# A nanobody against a helical face of a Nocardia tautomerase-like protein

A glutamate stands out on the helical face of this target, the tautomerase cis-CaaD-like domain-containing protein from Nocardia. It lies beside a nonpolar patch of alanine, leucine, isoleucine and proline. All structures and binding effects described here come from computation, and none has been measured.

Target sequence: MPLWHIYHPADTYSDQDKQDFARDITALYTKFGLPDFYVVVLFREIDESSIYVAGRPARDTVRIVVEHLARHLDDPDMRRRSTQALNAIMEPYTGGRGLHWEFHTYESPRDLWMIAGQFPPDAGSEAEQAWARAGKPLPLSP

Starting nanobody (VHH): QVQLQESGGGLVQAGGSLRLSCAASGSITDGNRVGWYRQAPGKQREFVAISFEDIILYAGSVKGRFTISRDNAKNTVYLQMNSLEPEDTAVYYCNVRKGNYEYWGQGTQVTVSA

Backbone model:
């Protein structure tokens, strides 16, 4: 469901930082009953000579791309609040460390999303709750 | 324009407690991110705690010991600091974000003696 790409320079995040950051991201989604394994976080280290902002090398910049599969918000106020929530999760690991950061969010349709060869069960269904309790995808019953 | 004033800092022995307060000159709501940061001499300002709607996050070094809260009716943000250690010694800053605008207090000194 959520896929996070965190593009950062070398030596920005320790292994403990990555673990803590990914846990904070996951907690945002599991509060609403989503299985924790829906949350995928990829830390993408970018060589310090390969990040440019305003046409200049940028060594203290983190760029984040968030994709929300099977989620669509039409209300601009709801979109703004959702975006502010994502920013609140990021800030301890970005601005809170003196780094510049920028992010944006994509949305993708549910019917373009599979886990382990299955279309995930409907949001809030008994099957989704069973997946959440198991911590992994389960075979879906007819 | 929002002005923030911290209070409640001081000298305390290790193991003790303090409650910091941050009075805001304008209204704050759950849709405004509030937070606490700290800066020890010669170090960069570091994250301590934030609260935004039902999201509450703490730095690993203070989790379980510190609690951020707010009273929106009084336009006040709090930081309850328990089990204080000498490494908690710093100037503590209140921070509020309202939309695109970020506001900082002047800071309050917390000193924890062994």
């Amino acid at each position: 469901m959520p896929l996070w790409h965190i593009y950062h320079p070398a030596d920005t995040y320790s292994d403990q930082d990555k673990q803590d950051f990914a846990r904070d991201i996951t907690a945002l989604y599991t509060k609403f009953g989503l299985p924790d394994f829906y949350v995928v976080v990829l830390f993408r280290e970018i060589d310090e000579s390969s990040i440019y902002v305003a046409g200049r090398p940028a060594r203290d910049t983190v760029r984040i791309v968030v994709e929300h599969l099977a989620r669509h918000l039409d209300d601009p106020d709801m979109r703004r609040r959702s975006t502010q929530a994502l920013n609140a999760i990021m800030e301890p690991y970005t601005g809170g460390r003196g780094l510049h950061w920028e992010f944006h969010t994509y949305e993708s349709p549910r019917d373009l999303w599979m886990i382990a060869g299955q279309f995930p069960p409907d949001a809030g269904s008994e099957a989704e709750q069973a997946w959440a309790r198991a911590g992994k995808p389960l075979p879906l019953s007819p | 324009q929002v002005q923030l004033q911290e209070s409640g800092g001081g000298l305390v022995q290790a193991g003790g407690s303090l409650r910091l307060s941050c009075a805001a000159s304008g209204s704050i709501t759950d849709g405004n991110r509030v937070g606490w940061y700290r800066q020890a001499p010669g170090k960069q300002r570091e994250f301590v705690a934030i609260s935004f709607e039902d999201i509450i996050l703490y730095a690993g070094s203070v989790k379980g010991r510190f609690t951020i809260s707010r009273d929106n009716a009084k336009n006040t943000v709090y930081l309850q600091m328990n089990s204080l250690e000498p490494e908690d010694t710093a100037v503590y800053y209140c921070n509020v974000r309202k939309g695109n605008y970020e506001y900082w207090g002047q800071g309050t000194q917390v000193t924890v003696s062994a």

Numbering is sequential along each chain and follows no antibody scheme. The glutamate, target E91, initially forms salt bridges with binder R33 and R97, with the like-charged binder E102 nearby. The binder's CDR2 covers the nonpolar patch with I50, F52, I55 and L57. Each variant is made from the best design so far, called the reference, and compared with it.

## The rim of the interface

G99D changes a CDR3 glycine that only grazes target Q84. The mutation is expected to improve binding, and this variant becomes the reference. D99 makes no lasting target contact, but binder D54 gains a salt bridge with target K31 while binder I50 loses contact with target P92. Any benefit is probably indirect.

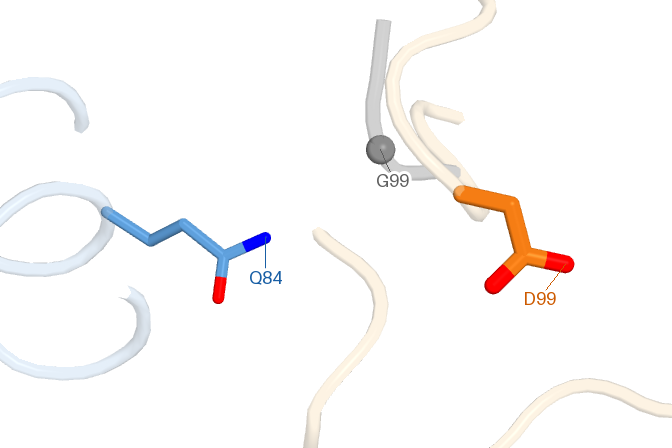
G99D near target Q84, with the old residue in gray, the new one in orange and the target in blue. These views use one predicted model apiece and draw its polar contacts as dashes; only those that persist from model to model count as bonds in the text.

L57I alters a CDR2 leucine that rests against target D24, I89 and P92. Carrying it, the binder forms a predicted interaction weaker than that of the reference, so L57 stays. Isoleucine keeps I89 and P92 but loses D24, perhaps because branching nearer the backbone leaves less bulk at the tip.

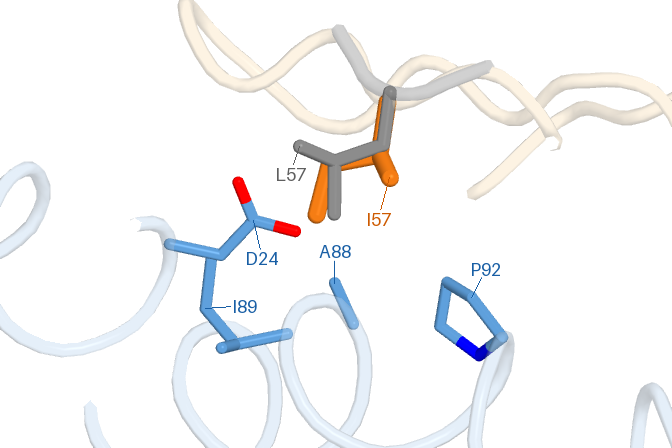
L57I with target D24, A88, I89 and P92.

G31L replaces a CDR1 glycine in marginal contact with target Q84. Predicted affinity stands about level with that of the reference, and the mutation is not kept. The leucine lies against target R81, but contact with that flexible, charged side chain apparently adds little.

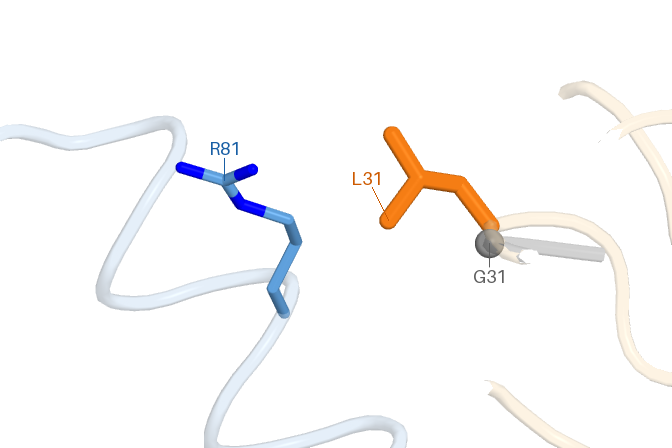
G31L with target R81.

## CDR2 on the nonpolar patch

I55M changes the CDR2 isoleucine that nestles among target L28, A85 and I89. This binder is predicted to underperform the reference by a wide margin. No reliable bound arrangement emerges, so the new contacts are unknown. Methionine is also nonpolar, which suggests that isoleucine's compact, branched shape matters here.

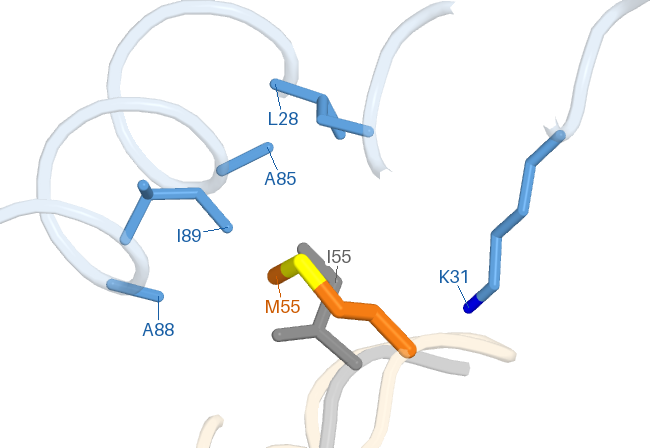
I55M with target L28, K31, A85, A88 and I89.

I55Y puts an aromatic ring in place of the same isoleucine, against target L28, A85 and I89. The prediction classes it as strongly affinity-reducing, and I55 stays. The binder cannot be placed with confidence, possibly because tyrosine is too bulky for the space between these helical residues.

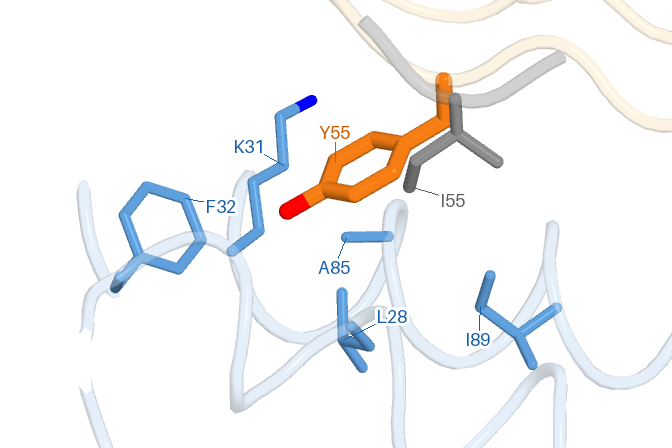
I55Y with target L28, K31, F32, A85 and I89.

F52N exchanges a CDR2 phenylalanine, which lies across target Q84 and A85, for a small amide. It is expected to weaken binding greatly and is dropped. The modelled complex is too uncertain to interpret, but asparagine plausibly cannot replace the broad nonpolar face that the ring offers the helix.

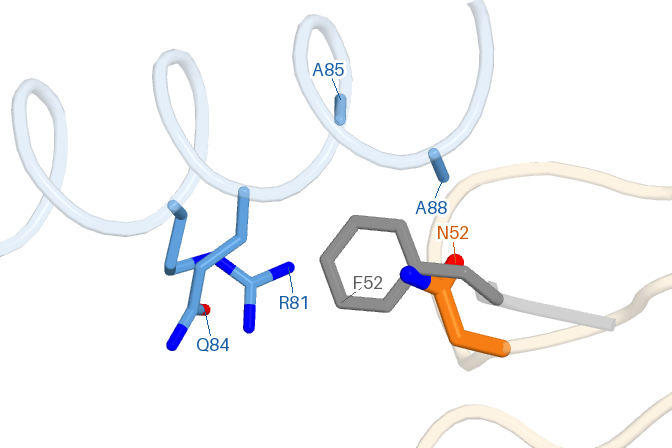
F52N with target R81, Q84, A85 and A88.

## The glutamate and the neighbouring patch

R33Q removes the charge from a CDR1 arginine that forms a salt bridge with target E91. With it, the binder's modelled interaction is stronger than that of the reference, and the mutation is carried forward alongside G99D. Q33 hydrogen-bonds to E91 instead. Since binder R97 already supplies a countercharge, a neutral partner may serve the glutamate without crowding positive charges together.

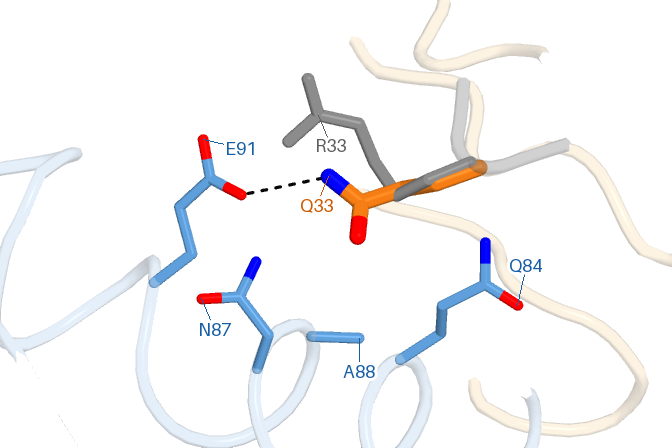
R33Q with target Q84, N87, A88 and E91.

I55Q introduces a polar side chain where the binder's isoleucine touches target L28, A85 and I89. Computed affinity falls below that of the reference. Q55 still meets L28 and A85 and hydrogen-bonds to the A85 backbone, but it loses I89, and binder D54 no longer leans on target K31. The hydrogen bond seems not to repay the lost nonpolar fit.

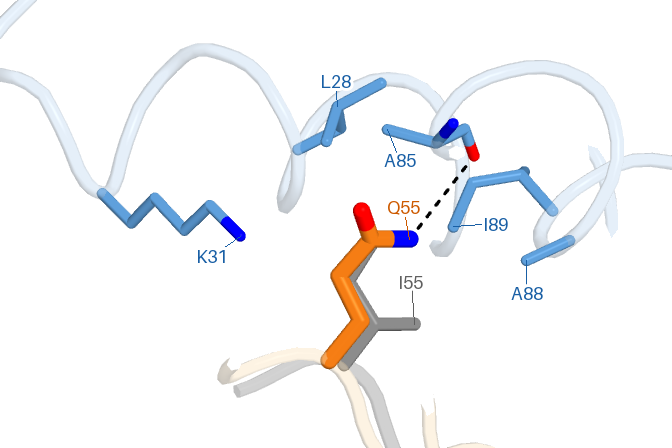
I55Q with target L28, K31, A85, A88 and I89.

R97Y replaces the CDR3 arginine that pairs with target E91. The resulting binder is predicted to fall far short of the reference, so R97 stays. No dependable binding mode is found. With glutamine already at binder position 33, the likely cause is that E91 loses its remaining salt bridge, although the ring may also fit poorly.

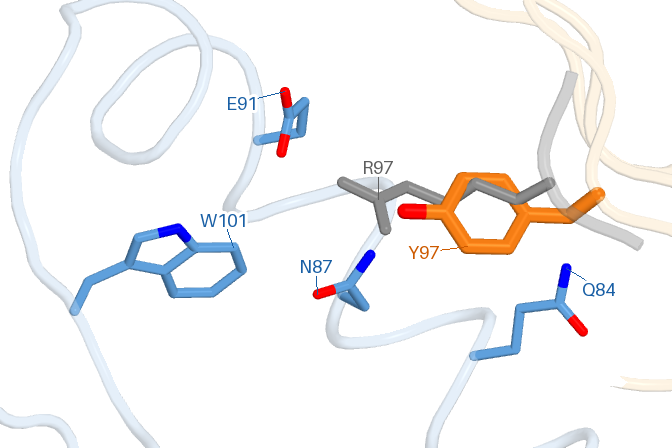
R97Y with target Q84, N87, E91 and W101.

I55Y returns, now in a binder carrying R33Q, and again replaces the isoleucine that contacts target L28, A85 and I89. It is classed as sharply reducing predicted affinity. The bound position is once more unresolved, suggesting a local misfit that the change near target E91 does not relieve.

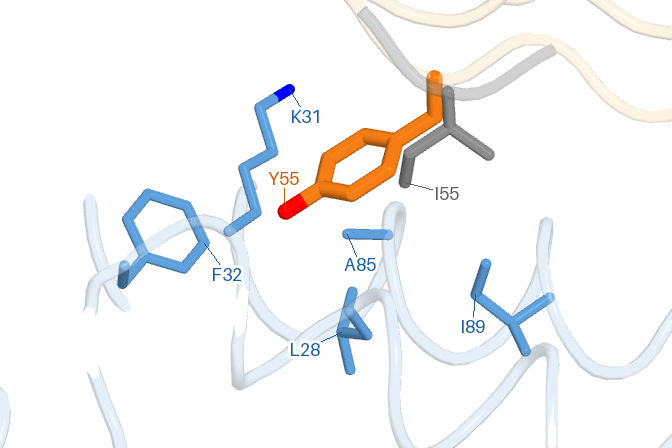
I55Y with target L28, K31, F32, A85 and I89.

## CDR2 around target A88

I50K puts a positive charge at a CDR2 position where isoleucine sits against target A88 and E91. It is expected to weaken binding severely and is not kept. Yet K50 retains A88, hydrogen-bonds to its backbone and forms a salt bridge with E91.

The surrounding contacts shift as well. Binder Q33 gains a hydrogen bond to the target Q84 backbone, and binder Y37 and I55 reach target E91 and K31, respectively. Packing is lost between binder F47 and target G96, binder F52 and target Q84, and binder D54 and target K31. These losses, with the cost of drawing lysine's charge out of water, may outweigh the new bonds.

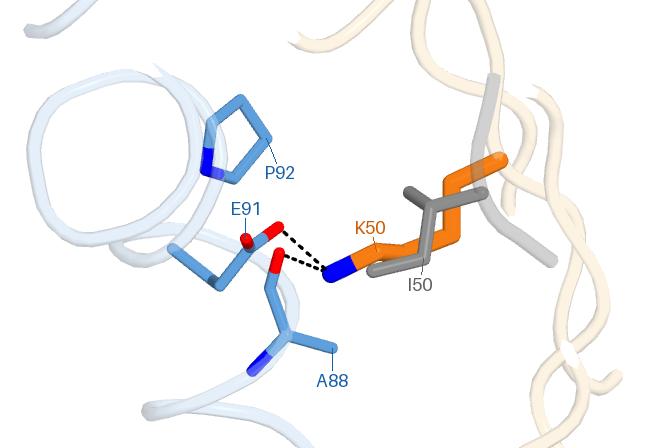
I50K with target A88, E91 and P92.

F52N is tried on the current reference, where the ring covers target Q84, A85 and A88. The predicted interaction is far weaker than that of the reference. Again no trustworthy complex results, consistent with a need for the ring whichever residue occupies binder position 33.

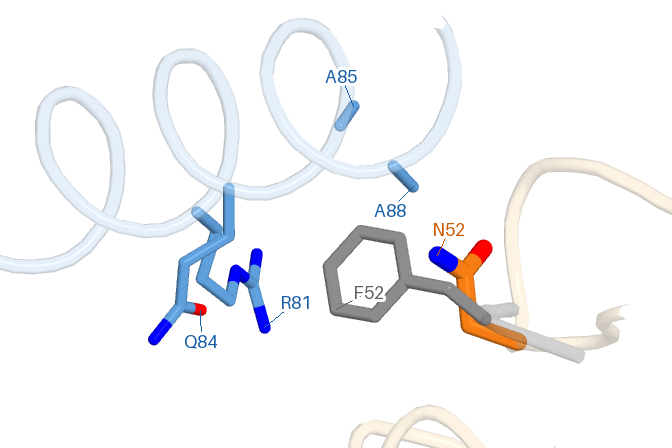
F52N with target R81, Q84, A85 and A88.

I50L moves the branch point of the binder side chain that touches target A88 and E91. Predicted affinity stands above that of the reference, and I50L joins the retained mutations. Leucine touches the same residues, so the contacts do not explain the gain. Its shape may simply settle better over the small alanine.

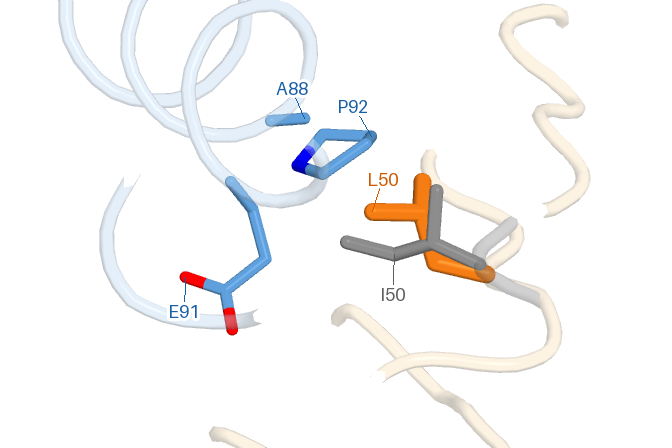
I50L with target A88, E91 and P92.

L50G removes that leucine side chain from its place against target A88 and E91. This binder underperforms the reference in modelled binding, so L50 stays. Glycine holds no steady contact. Binder Q33 now touches target A88 and hydrogen-bonds to target E91, while binder E102 brings its negative charge close to that glutamate. Lost packing, perhaps with added repulsion, is the likely cost.

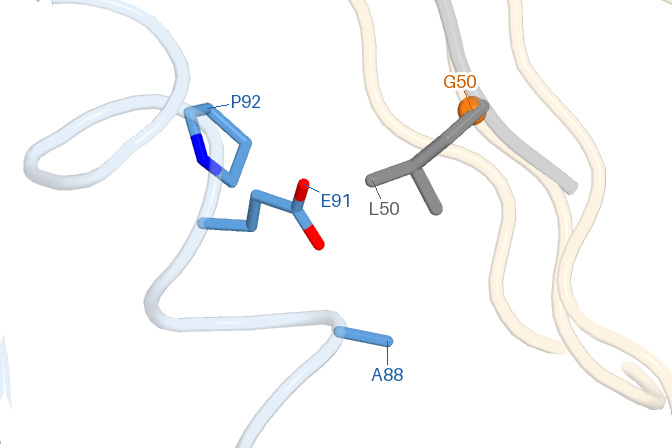
L50G with target A88, E91 and P92.

F52I substitutes a branched aliphatic side chain for the ring over target Q84, A85 and A88. The prediction marks it as strongly affinity-reducing, and F52 stays. I52 keeps only Q84, and binder I55 loses target I89. Binder Y37 gains contact with target E91 and binder D54 a backbone hydrogen bond with target K31, apparently without making up the loss. Nonpolar character alone seems insufficient without the ring's breadth.

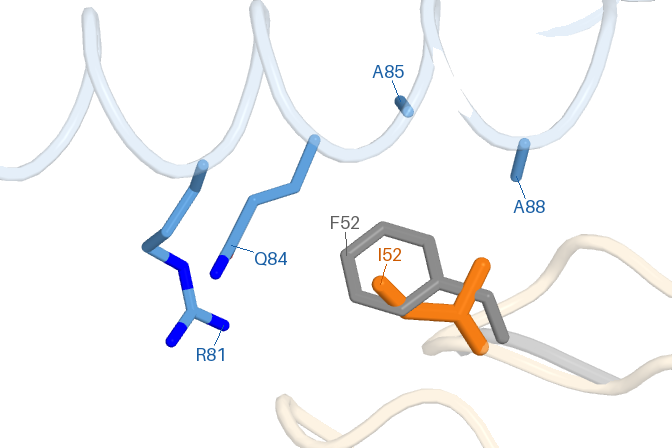
F52I with target R81, Q84, A85 and A88.

## The interface as a whole

The best design carries R33Q/I50L/G99D. It is predicted to bind far better than the starting nanobody, with moderate confidence in the modelled interface.

Final sequence: QVQLQESGGGLVQAGGSLRLSCAASGSITDGNQVGWYRQAPGKQREFVALSFEDIILYAGSVKGRFTISRDNAKNTVYLQMNSLEPEDTAVYYCNVRKDNYEYWGQGTQVTVSA

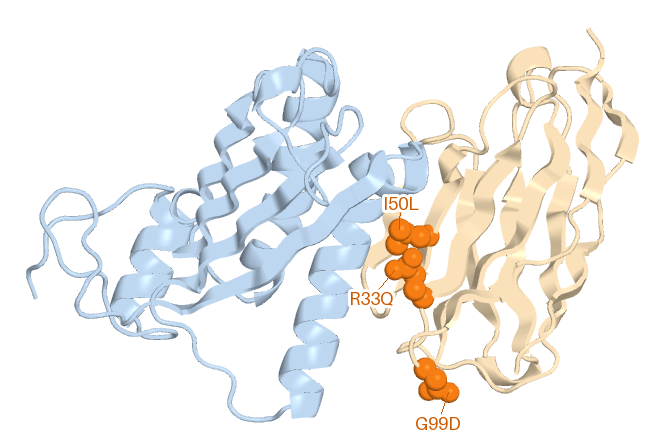
The final complex, with the target in pale blue, the binder in pale orange and the R33Q/I50L/G99D side chains as orange spheres.

The predictions favor closely fitted nonpolar side chains in CDR2: leucine at 50 over target A88 and E91, phenylalanine at 52 across Q84, A85 and A88, isoleucine at 55 against A85 and I89, and leucine at 57 on I89 and P92. Binder framework residue F47 extends this surface to target P92 and G96, with a hydrogen bond between its backbone and that of G96.

Complementary charges surround this core. Target E91 takes a salt bridge from binder R97 and a hydrogen bond from binder Y37, while binder E53 and D54 pair with target R81 and K31. Binder positions 37, 47, 53 and 54 are not varied, so their roles rest on modelled contacts alone. Glutamine at binder position 33 and aspartate at 99 are favored, although neither holds a steady target contact in the final complex.

The predictions argue against giving up binder R97 or the ring at 52, placing lysine or glycine at 50, moving the branch at 57, or putting a longer, aromatic or polar side chain at 55. On this patch, they favor preserving the nonpolar fit over adding a hydrogen bond or salt bridge at its expense.